Q: What surface does this antibody Fv cover on its target, macrophage migration inhibitory factor (MIF) from Actinobacillus?

Target: MPFLFLKTNVAISPEQEVKLKTAFGKAIALVPNKSEAVLMMELQDNARMWLRGSQPPMAFIKLSLFANPQHLGYPELTAMLTQQVAEILPILPENVYIQFDDIQAWGVNGFYLE

Starting Fv: VH: QVQLVQSGAEVKKPGASVKVSCKASGYEFSGNGINWMRQAPGQGLEWMGWILIRSGRTTYADKFQGRVTFTLDTSISTAYMELSRLRSDDTAVYYCARMNLDTFTLDYWGQGTLVTVSS VL: DVVMTQSPLSLPVTLGQPASISCRSSQSPRPNILGNYLHWYLQKPGQSPQLLIYLISYRESGVPDRFSGSGSGTDFTLKISRVEAEDVGVYYCMQFLNNRFTFGQGTKLEIK

The two are predicted to dock like this:
Amino acid sequence: MPFLFLKTNVAISPEQEVKLKTAFGKAIALVPNKSEAVLMMELQDNARMWLRGSQPPMAFIKLSLFANPQHLGYPELTAMLTQQVAEILPILPENVYIQFDDIQAWGVNGFYLE
Amino acid sequence: QVQLVQSGAEVKKPGASVKVSCKASGYEFSGNGINWMRQAPGQGLEWMGWILIRSGRTTYADKFQGRVTFTLDTSISTAYMELSRLRSDDTAVYYCARMNLDTFTLDYWGQGTLVTVSS
Amino acid sequence: DVVMTQSPLSLPVTLGQPASISCRSSQSPRPNILGNYLHWYLQKPGQSPQLLIYLISYRESGVPDRFSGSGSGTDFTLKISRVEAEDVGVYYCMQFLNNRFTFGQGTKLEIK
């Protein structure tokens, strides 16, 4: 049930999209009980973004995660996602921000979880 | 390492109750659920119900509704199953298992607890 | 109530040969009810059950790639491409549907 959202001001090619999807699918397993089998993601390219008063190539990643209140795996995931973005897209690691949202209530397949 | 350790074997008379414990370690207890199953001698697995640890919400299989109660002591990471008004066909090995709330799998199981009901 | 029917219930297999176990749900195929919450467990002799395949076709960590799962709707299959001695035990399918879990009857795999 993790949801990963990536927003970037650079263009993502179809080849880069598949590389990102594959890389993020492997990376999410660093969080306990998460795997690509339950990962939903959205990639948004060509966004109007500003960082430090300018427009360098940049990315923002937001992860919505259920049932991980101790934030296990988040430091490792931060490092891995940053590296993967920098390897696949023309974005420096210093221009990658990652946000983790701990979700208290989640709905999946008509089943309510809290 | 994830581990579920259950209480020891019990011998009970018909009409009594039994309470089986399941102590969890090696993971965040509140982030998961616990399921209870049983297996009569030479028989298949039978689901009894689940409890969500964070909310305490339970669902009991219809067969056990009114006879089974799931409780928690989160201070010691322990789940309990109590089955009342025991009869001889309640003789079984009782299992607890951790429920992964993302996949609804039973990914780690306790060692089982033999409950024998005989007069 | 959902009933999960496995076949065969007894499966003698020669070492190194393929094996196939089927599982059928009694629930009619409705998209909102029959999602992909269908899993396979192995109970080796004298052990607690262990998860093999989850969400129809994903292997649990440490499960050999000779195990595969498939299916859709109400019909699901577990396949072992080459049976090994360590594969002996009782195989169960399990479905999560309508907030409830239901096990199949089990299939006892034996080496003949």

A: It covers mostly loops, including Met1, Asn33 to Val38 and the region around Phe66, plus the hydrophobic strand residues Val108, Phe111 and Leu113. All structures and binding effects here are computed, not measured. Antibody residues are marked HC (heavy chain) or LC (light chain), and unmarked ones belong to MIF. Numbering is sequential along each chain.

Q: What does the LC Y58W substitution do?

A: Computed binding goes up. In CDR-L2, the tyrosine rests against Ala37, while tryptophan also reaches Glu36, so its broader ring probably covers that loop better. It is carried forward.

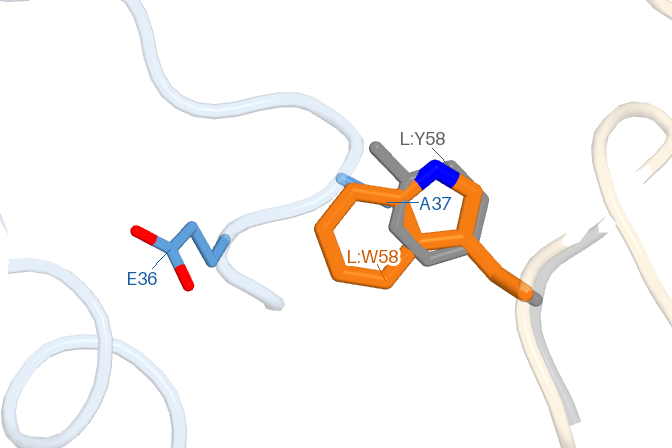
LC Y58W beside Glu36 and Ala37, with the old side chain gray, the new orange and target residues blue. Throughout, dashed lines are the polar contacts of just the one model drawn; the text goes by what most predictions agree on, which may be fewer bonds.

Q: And adding HC R54Y with LC G35Y?

A: The pair is predicted to be deleterious and is dropped. HC Arg54 grazes Phe66, Gln104 and Glu114, whereas tyrosine grazes only Gln104. LC position 35 makes no lasting contact either way. Such faint contacts explain little.

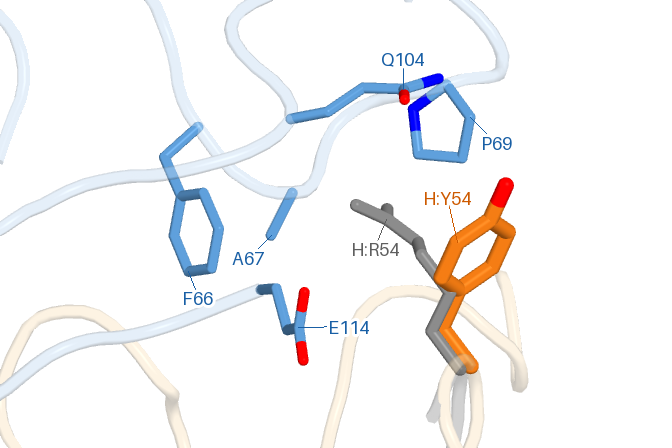
HC R54Y with Phe66, Gln104 and Glu114.

Q: How does the mutant with HC N100R, LC G35R and LC Y37E fare?

A: Computed binding goes down against the best design so far. HC Arg100 still touches Asn33 but lacks the asparagine's hydrogen bond to its backbone. LC Arg35 meets Asn109, and LC Glu37 hydrogen-bonds to Asn109 where tyrosine packed. The lost backbone bond may outweigh these gains, though no substitution is isolated.

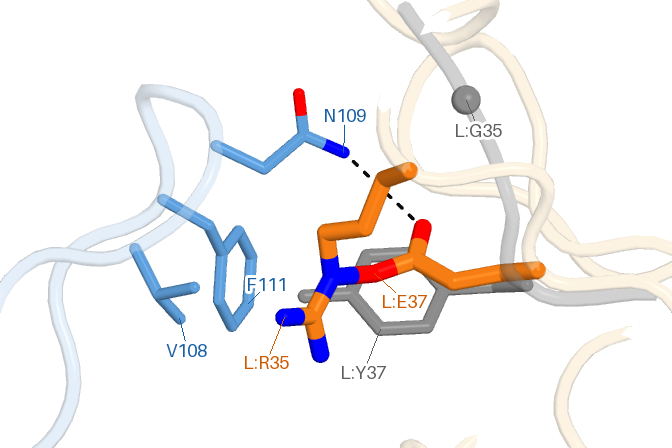
LC Y37E and LC G35R near Val108, Asn109 and Phe111.

Q: What about LC N98Q with LC N99G?

A: This mutant is predicted to be beneficial, and both substitutions stay. In CDR-L3, LC Gln98 gives up a faint contact with Phe111, and LC Gly99 only skims the ring that asparagine lay against. Reduced contact does not explain the gain; glycine might let the loop settle more comfortably.

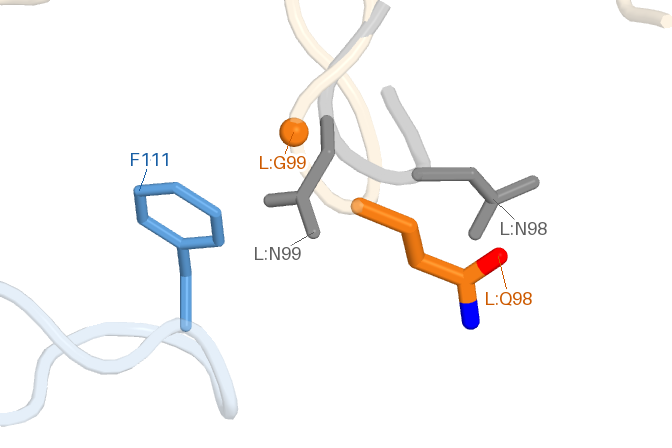
LC N98Q and LC N99G beside Phe111.

Q: What happens with HC N32F?

A: Computed binding goes down. The CDR-H1 asparagine hydrogen-bonds to Asn33, whereas phenylalanine can only lean on it. HC Arg54 also loses its bond to the Gln104 backbone. Asn33 seems to prefer a polar partner, and the asparagine stays.

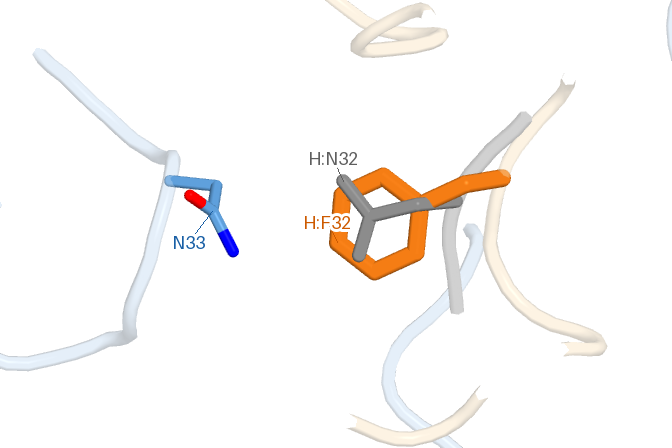
HC N32F next to Asn33.

Q: And LC F96I?

A: It is predicted to be deleterious. LC Phe96 sits against Phe111, while isoleucine merely brushes Phe111 and Asn109. A smaller, branched side chain probably cannot replace the contact between aromatic rings.

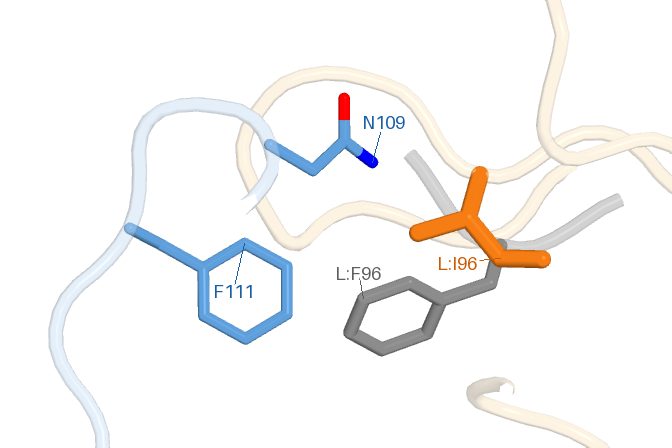
LC F96I with Asn109 and Phe111.

Q: What does HC D102A do in CDR-H3?

A: Computed binding goes down sharply. The aspartate lies against Met1 and Lys34, hydrogen-bonding to the Met1 backbone and forming a salt bridge with Lys34. Alanine trades all this for contact with Val38. As a lone substitution, it strongly suggests that this site favors a carboxylate.

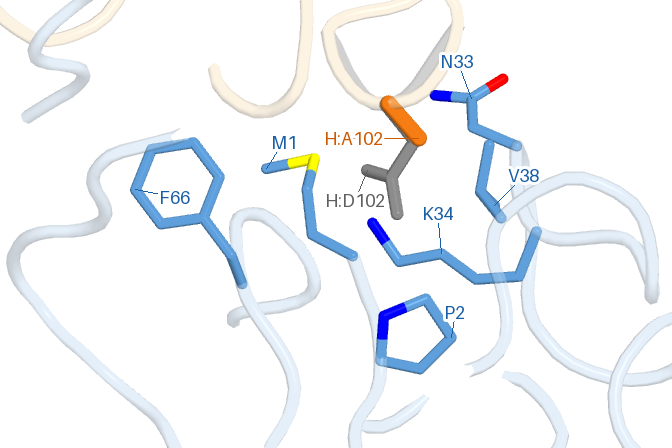
HC D102A among Met1, Lys34, Val38 and their neighbors.

Q: How about HC S55M, HC R98H and HC N100H together?

A: They are predicted to be strongly deleterious. HC Met55 fits closer to Glu114, and HC His100 preserves the bond to the Asn33 backbone. However, HC His98 loses the arginine's hydrogen bond to Asn33, and HC Asn32 loses its own. Disruption around Asn33 is a plausible cause.

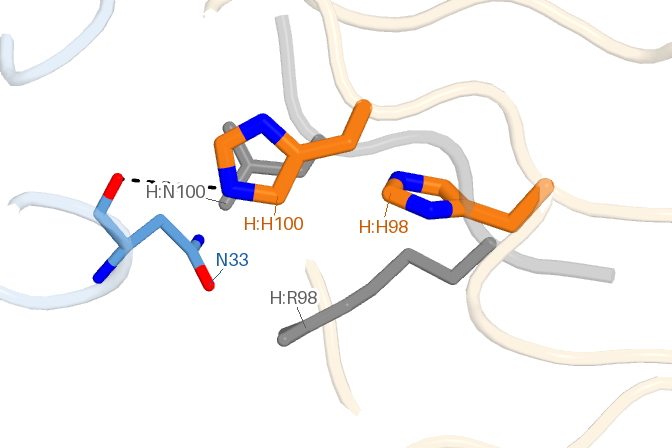
HC R98H and HC N100H around Asn33.

Q: Returning to CDR-L2, what about LC W58L?

A: Computed binding goes down a long way, so tryptophan remains. Leucine leaves Glu36 and hardly reaches Ala37. Hydrogen bonds also vanish from HC Asn32 and HC Asn100 to Asn33, and from LC Tyr54 to Ser35. A broad ring may help seat this whole target loop.

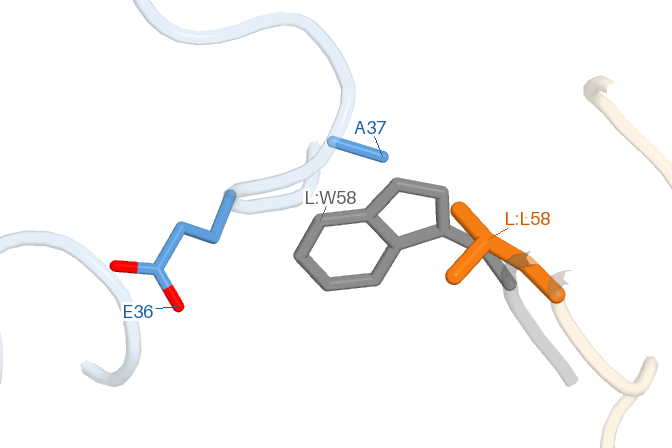
LC W58L beside Glu36 and Ala37.

Q: What comes of HC S30R with LC Y54N?

A: The prediction is strongly deleterious. LC Tyr54, a framework residue, hydrogen-bonds to Ser35, but the shorter asparagine only grazes Ala37. HC Arg30 loses just a faint contact with Pro69, making the missing tyrosine the likelier cause.

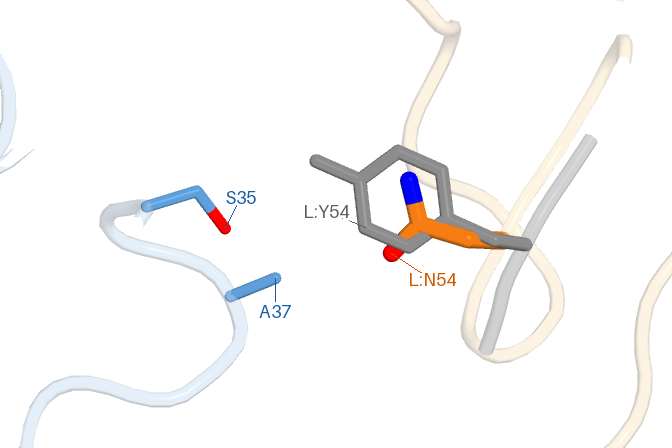
LC Y54N near Ser35 and Ala37.

Q: And the mutant with HC E28R and HC L101I?

A: Its computed binding goes down. HC Arg28 stays against Gln70 without the glutamate's hydrogen bond. HC Ile101 keeps the leucine's contact with Phe66 and adds Ala67, but HC Arg98 loses its bond to Asn33. The extra packing apparently fails to offset the polar losses.

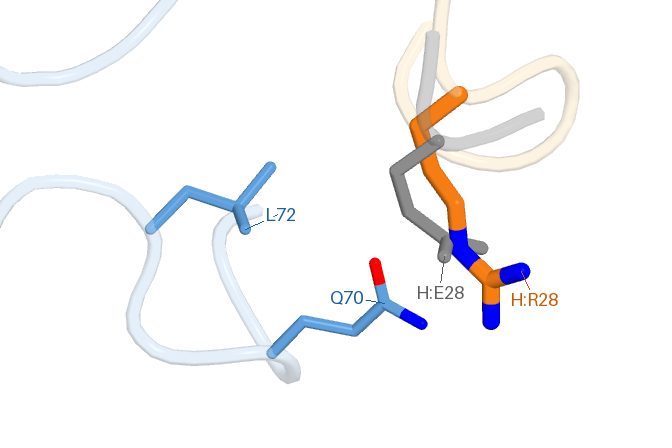
HC E28R with Gln70 and Leu72.

Q: What about HC F104V plus HC D107R?

A: Together they are predicted to be highly deleterious. HC Phe104 spans Val108, Phe111 and Leu113, and valine holds none of them. HC position 107 only skims Asn33 either way, yet HC Asn32 and HC Arg98 lose their bonds to Asn33. Both the uncovered hydrophobic patch and the charge reversal could contribute.

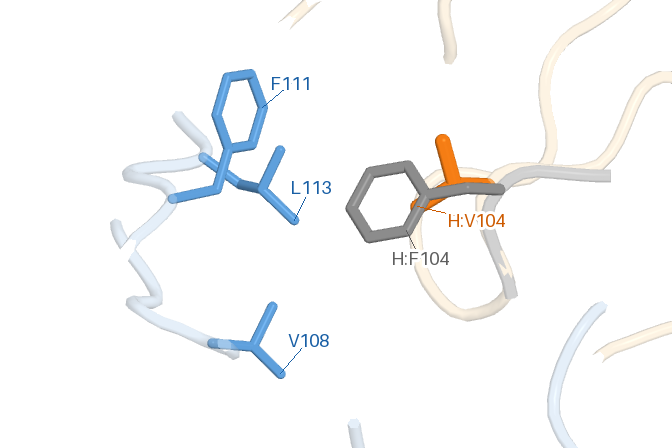
HC F104V facing Val108, Phe111 and Leu113.

Q: How does HC R54K with HC F104I compare with the best design so far?

A: Computed binding goes down. Lysine still hydrogen-bonds to Gln104 and meets Glu114, but lacks the arginine's bond to the Gln104 backbone. Isoleucine retains only Leu113 of the hydrophobic patch. As with valine, this suggests that spanning the patch takes a large side chain.

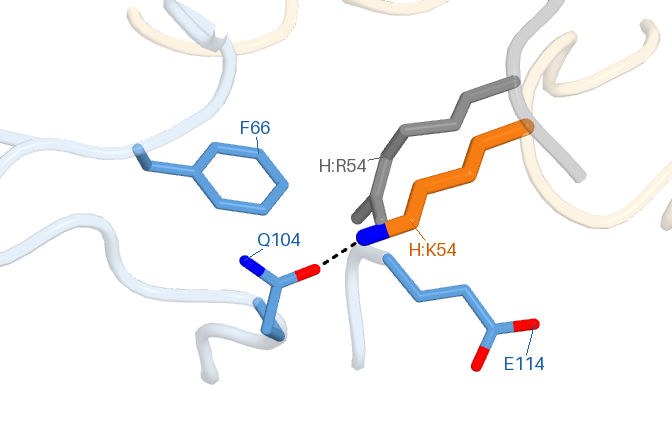
HC R54K with Phe66, Gln104 and Glu114.

Q: What do HC G31S and HC R57K do?

A: They are predicted to be neutral and are not kept. Serine hydrogen-bonds to the backbone of Ala67, which glycine only brushes, while lysine loses the arginine's bond to the Tyr112 backbone. Gain and loss may cancel.

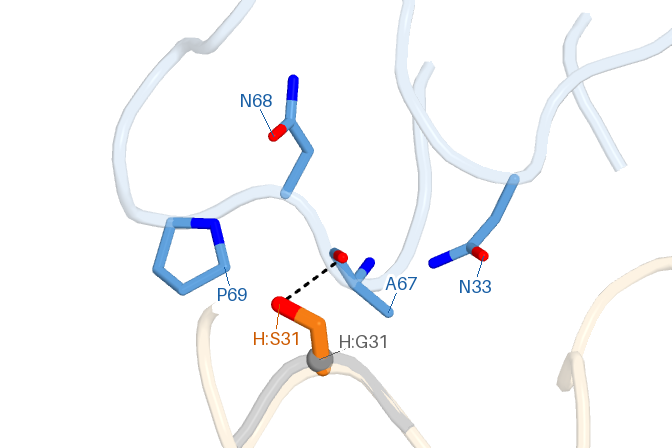
HC G31S near Asn33, Ala67, Asn68 and Pro69.

Q: And HC L52N, HC T58I and LC L97F?

A: Computed binding goes up, and all three are carried forward. HC Asn52 hydrogen-bonds to the Glu114 backbone, where leucine only grazes Leu113 and Glu114. HC position 58 stays off the target, and LC Phe97 gains a light touch on Asn109. HC Arg54 now settles against Phe66, Ala67 and Glu114, although HC Trp50 loses Phe111, HC Phe104 loses Val108 and HC Arg57 loses its Tyr112 bond. A better CDR-H2 fit may be responsible, but no single substitution can take the credit.

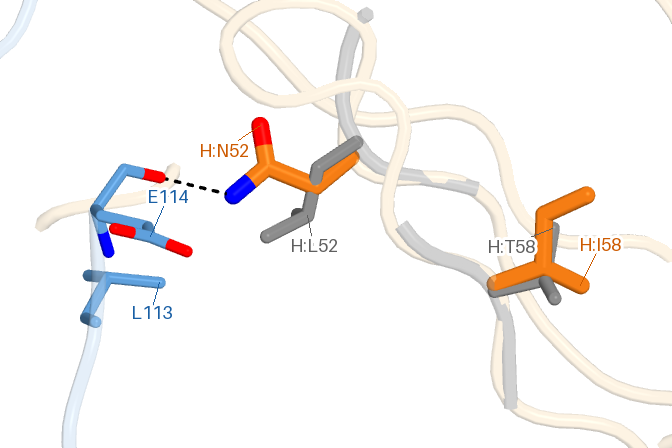
HC L52N and HC T58I with Leu113 and Glu114.

Q: From there, what about HC S30T with LC L34I?

A: Computed binding is essentially unchanged, so neither is kept. HC Ser30 grazes Pro69 and LC Leu34 grazes Asn109, while their replacements make no steady contact. Both positions appear peripheral.

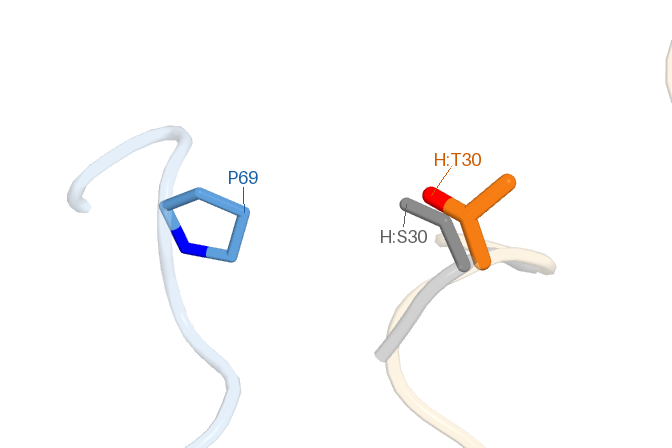
HC S30T near Pro69.

Q: Which design is best overall?

A: The one combining HC L52N and HC T58I with LC Y58W, LC L97F, LC N98Q and LC N99G. Its computed binding is far above that of the start, and its interface is predicted with confidence.

Final Fv: VH: QVQLVQSGAEVKKPGASVKVSCKASGYEFSGNGINWMRQAPGQGLEWMGWINIRSGRITYADKFQGRVTFTLDTSISTAYMELSRLRSDDTAVYYCARMNLDTFTLDYWGQGTLVTVSS VL: DVVMTQSPLSLPVTLGQPASISCRSSQSPRPNILGNYLHWYLQKPGQSPQLLIYLISWRESGVPDRFSGSGSGTDFTLKISRVEAEDVGVYYCMQFFQGRFTFGQGTKLEIK

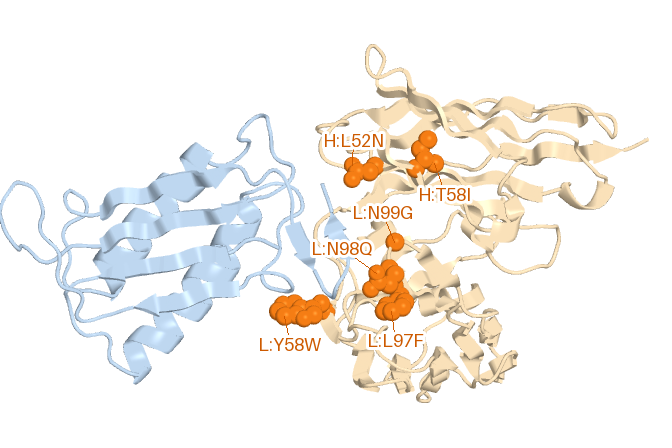
The final complex, with MIF pale blue, the antibody pale orange and side chains that differ from the start as orange spheres.

Q: So what does this target want from a binder?

A: The predictions favor a carboxylate at HC 102 for Met1 and Lys34, a broad aromatic ring at LC 58 over Glu36 and Ala37, an aromatic at LC 96 against Phe111, and a hydrogen-bonding side chain at HC 32 for Asn33.

Less directly, combined substitutions support HC Arg98 and HC Asn100 around Asn33, HC Phe104 on the hydrophobic strand residues, LC Tyr54 at Ser35, HC Arg54 at Gln104 and HC Glu28 at Gln70. HC Asn52 and LC Gly99 each belong to a favorable combination.

The predictions argue against shrinking the interface aromatics, removing the charge beside Lys34, or giving up hydrogen bonds to Asn33 in exchange for bulk.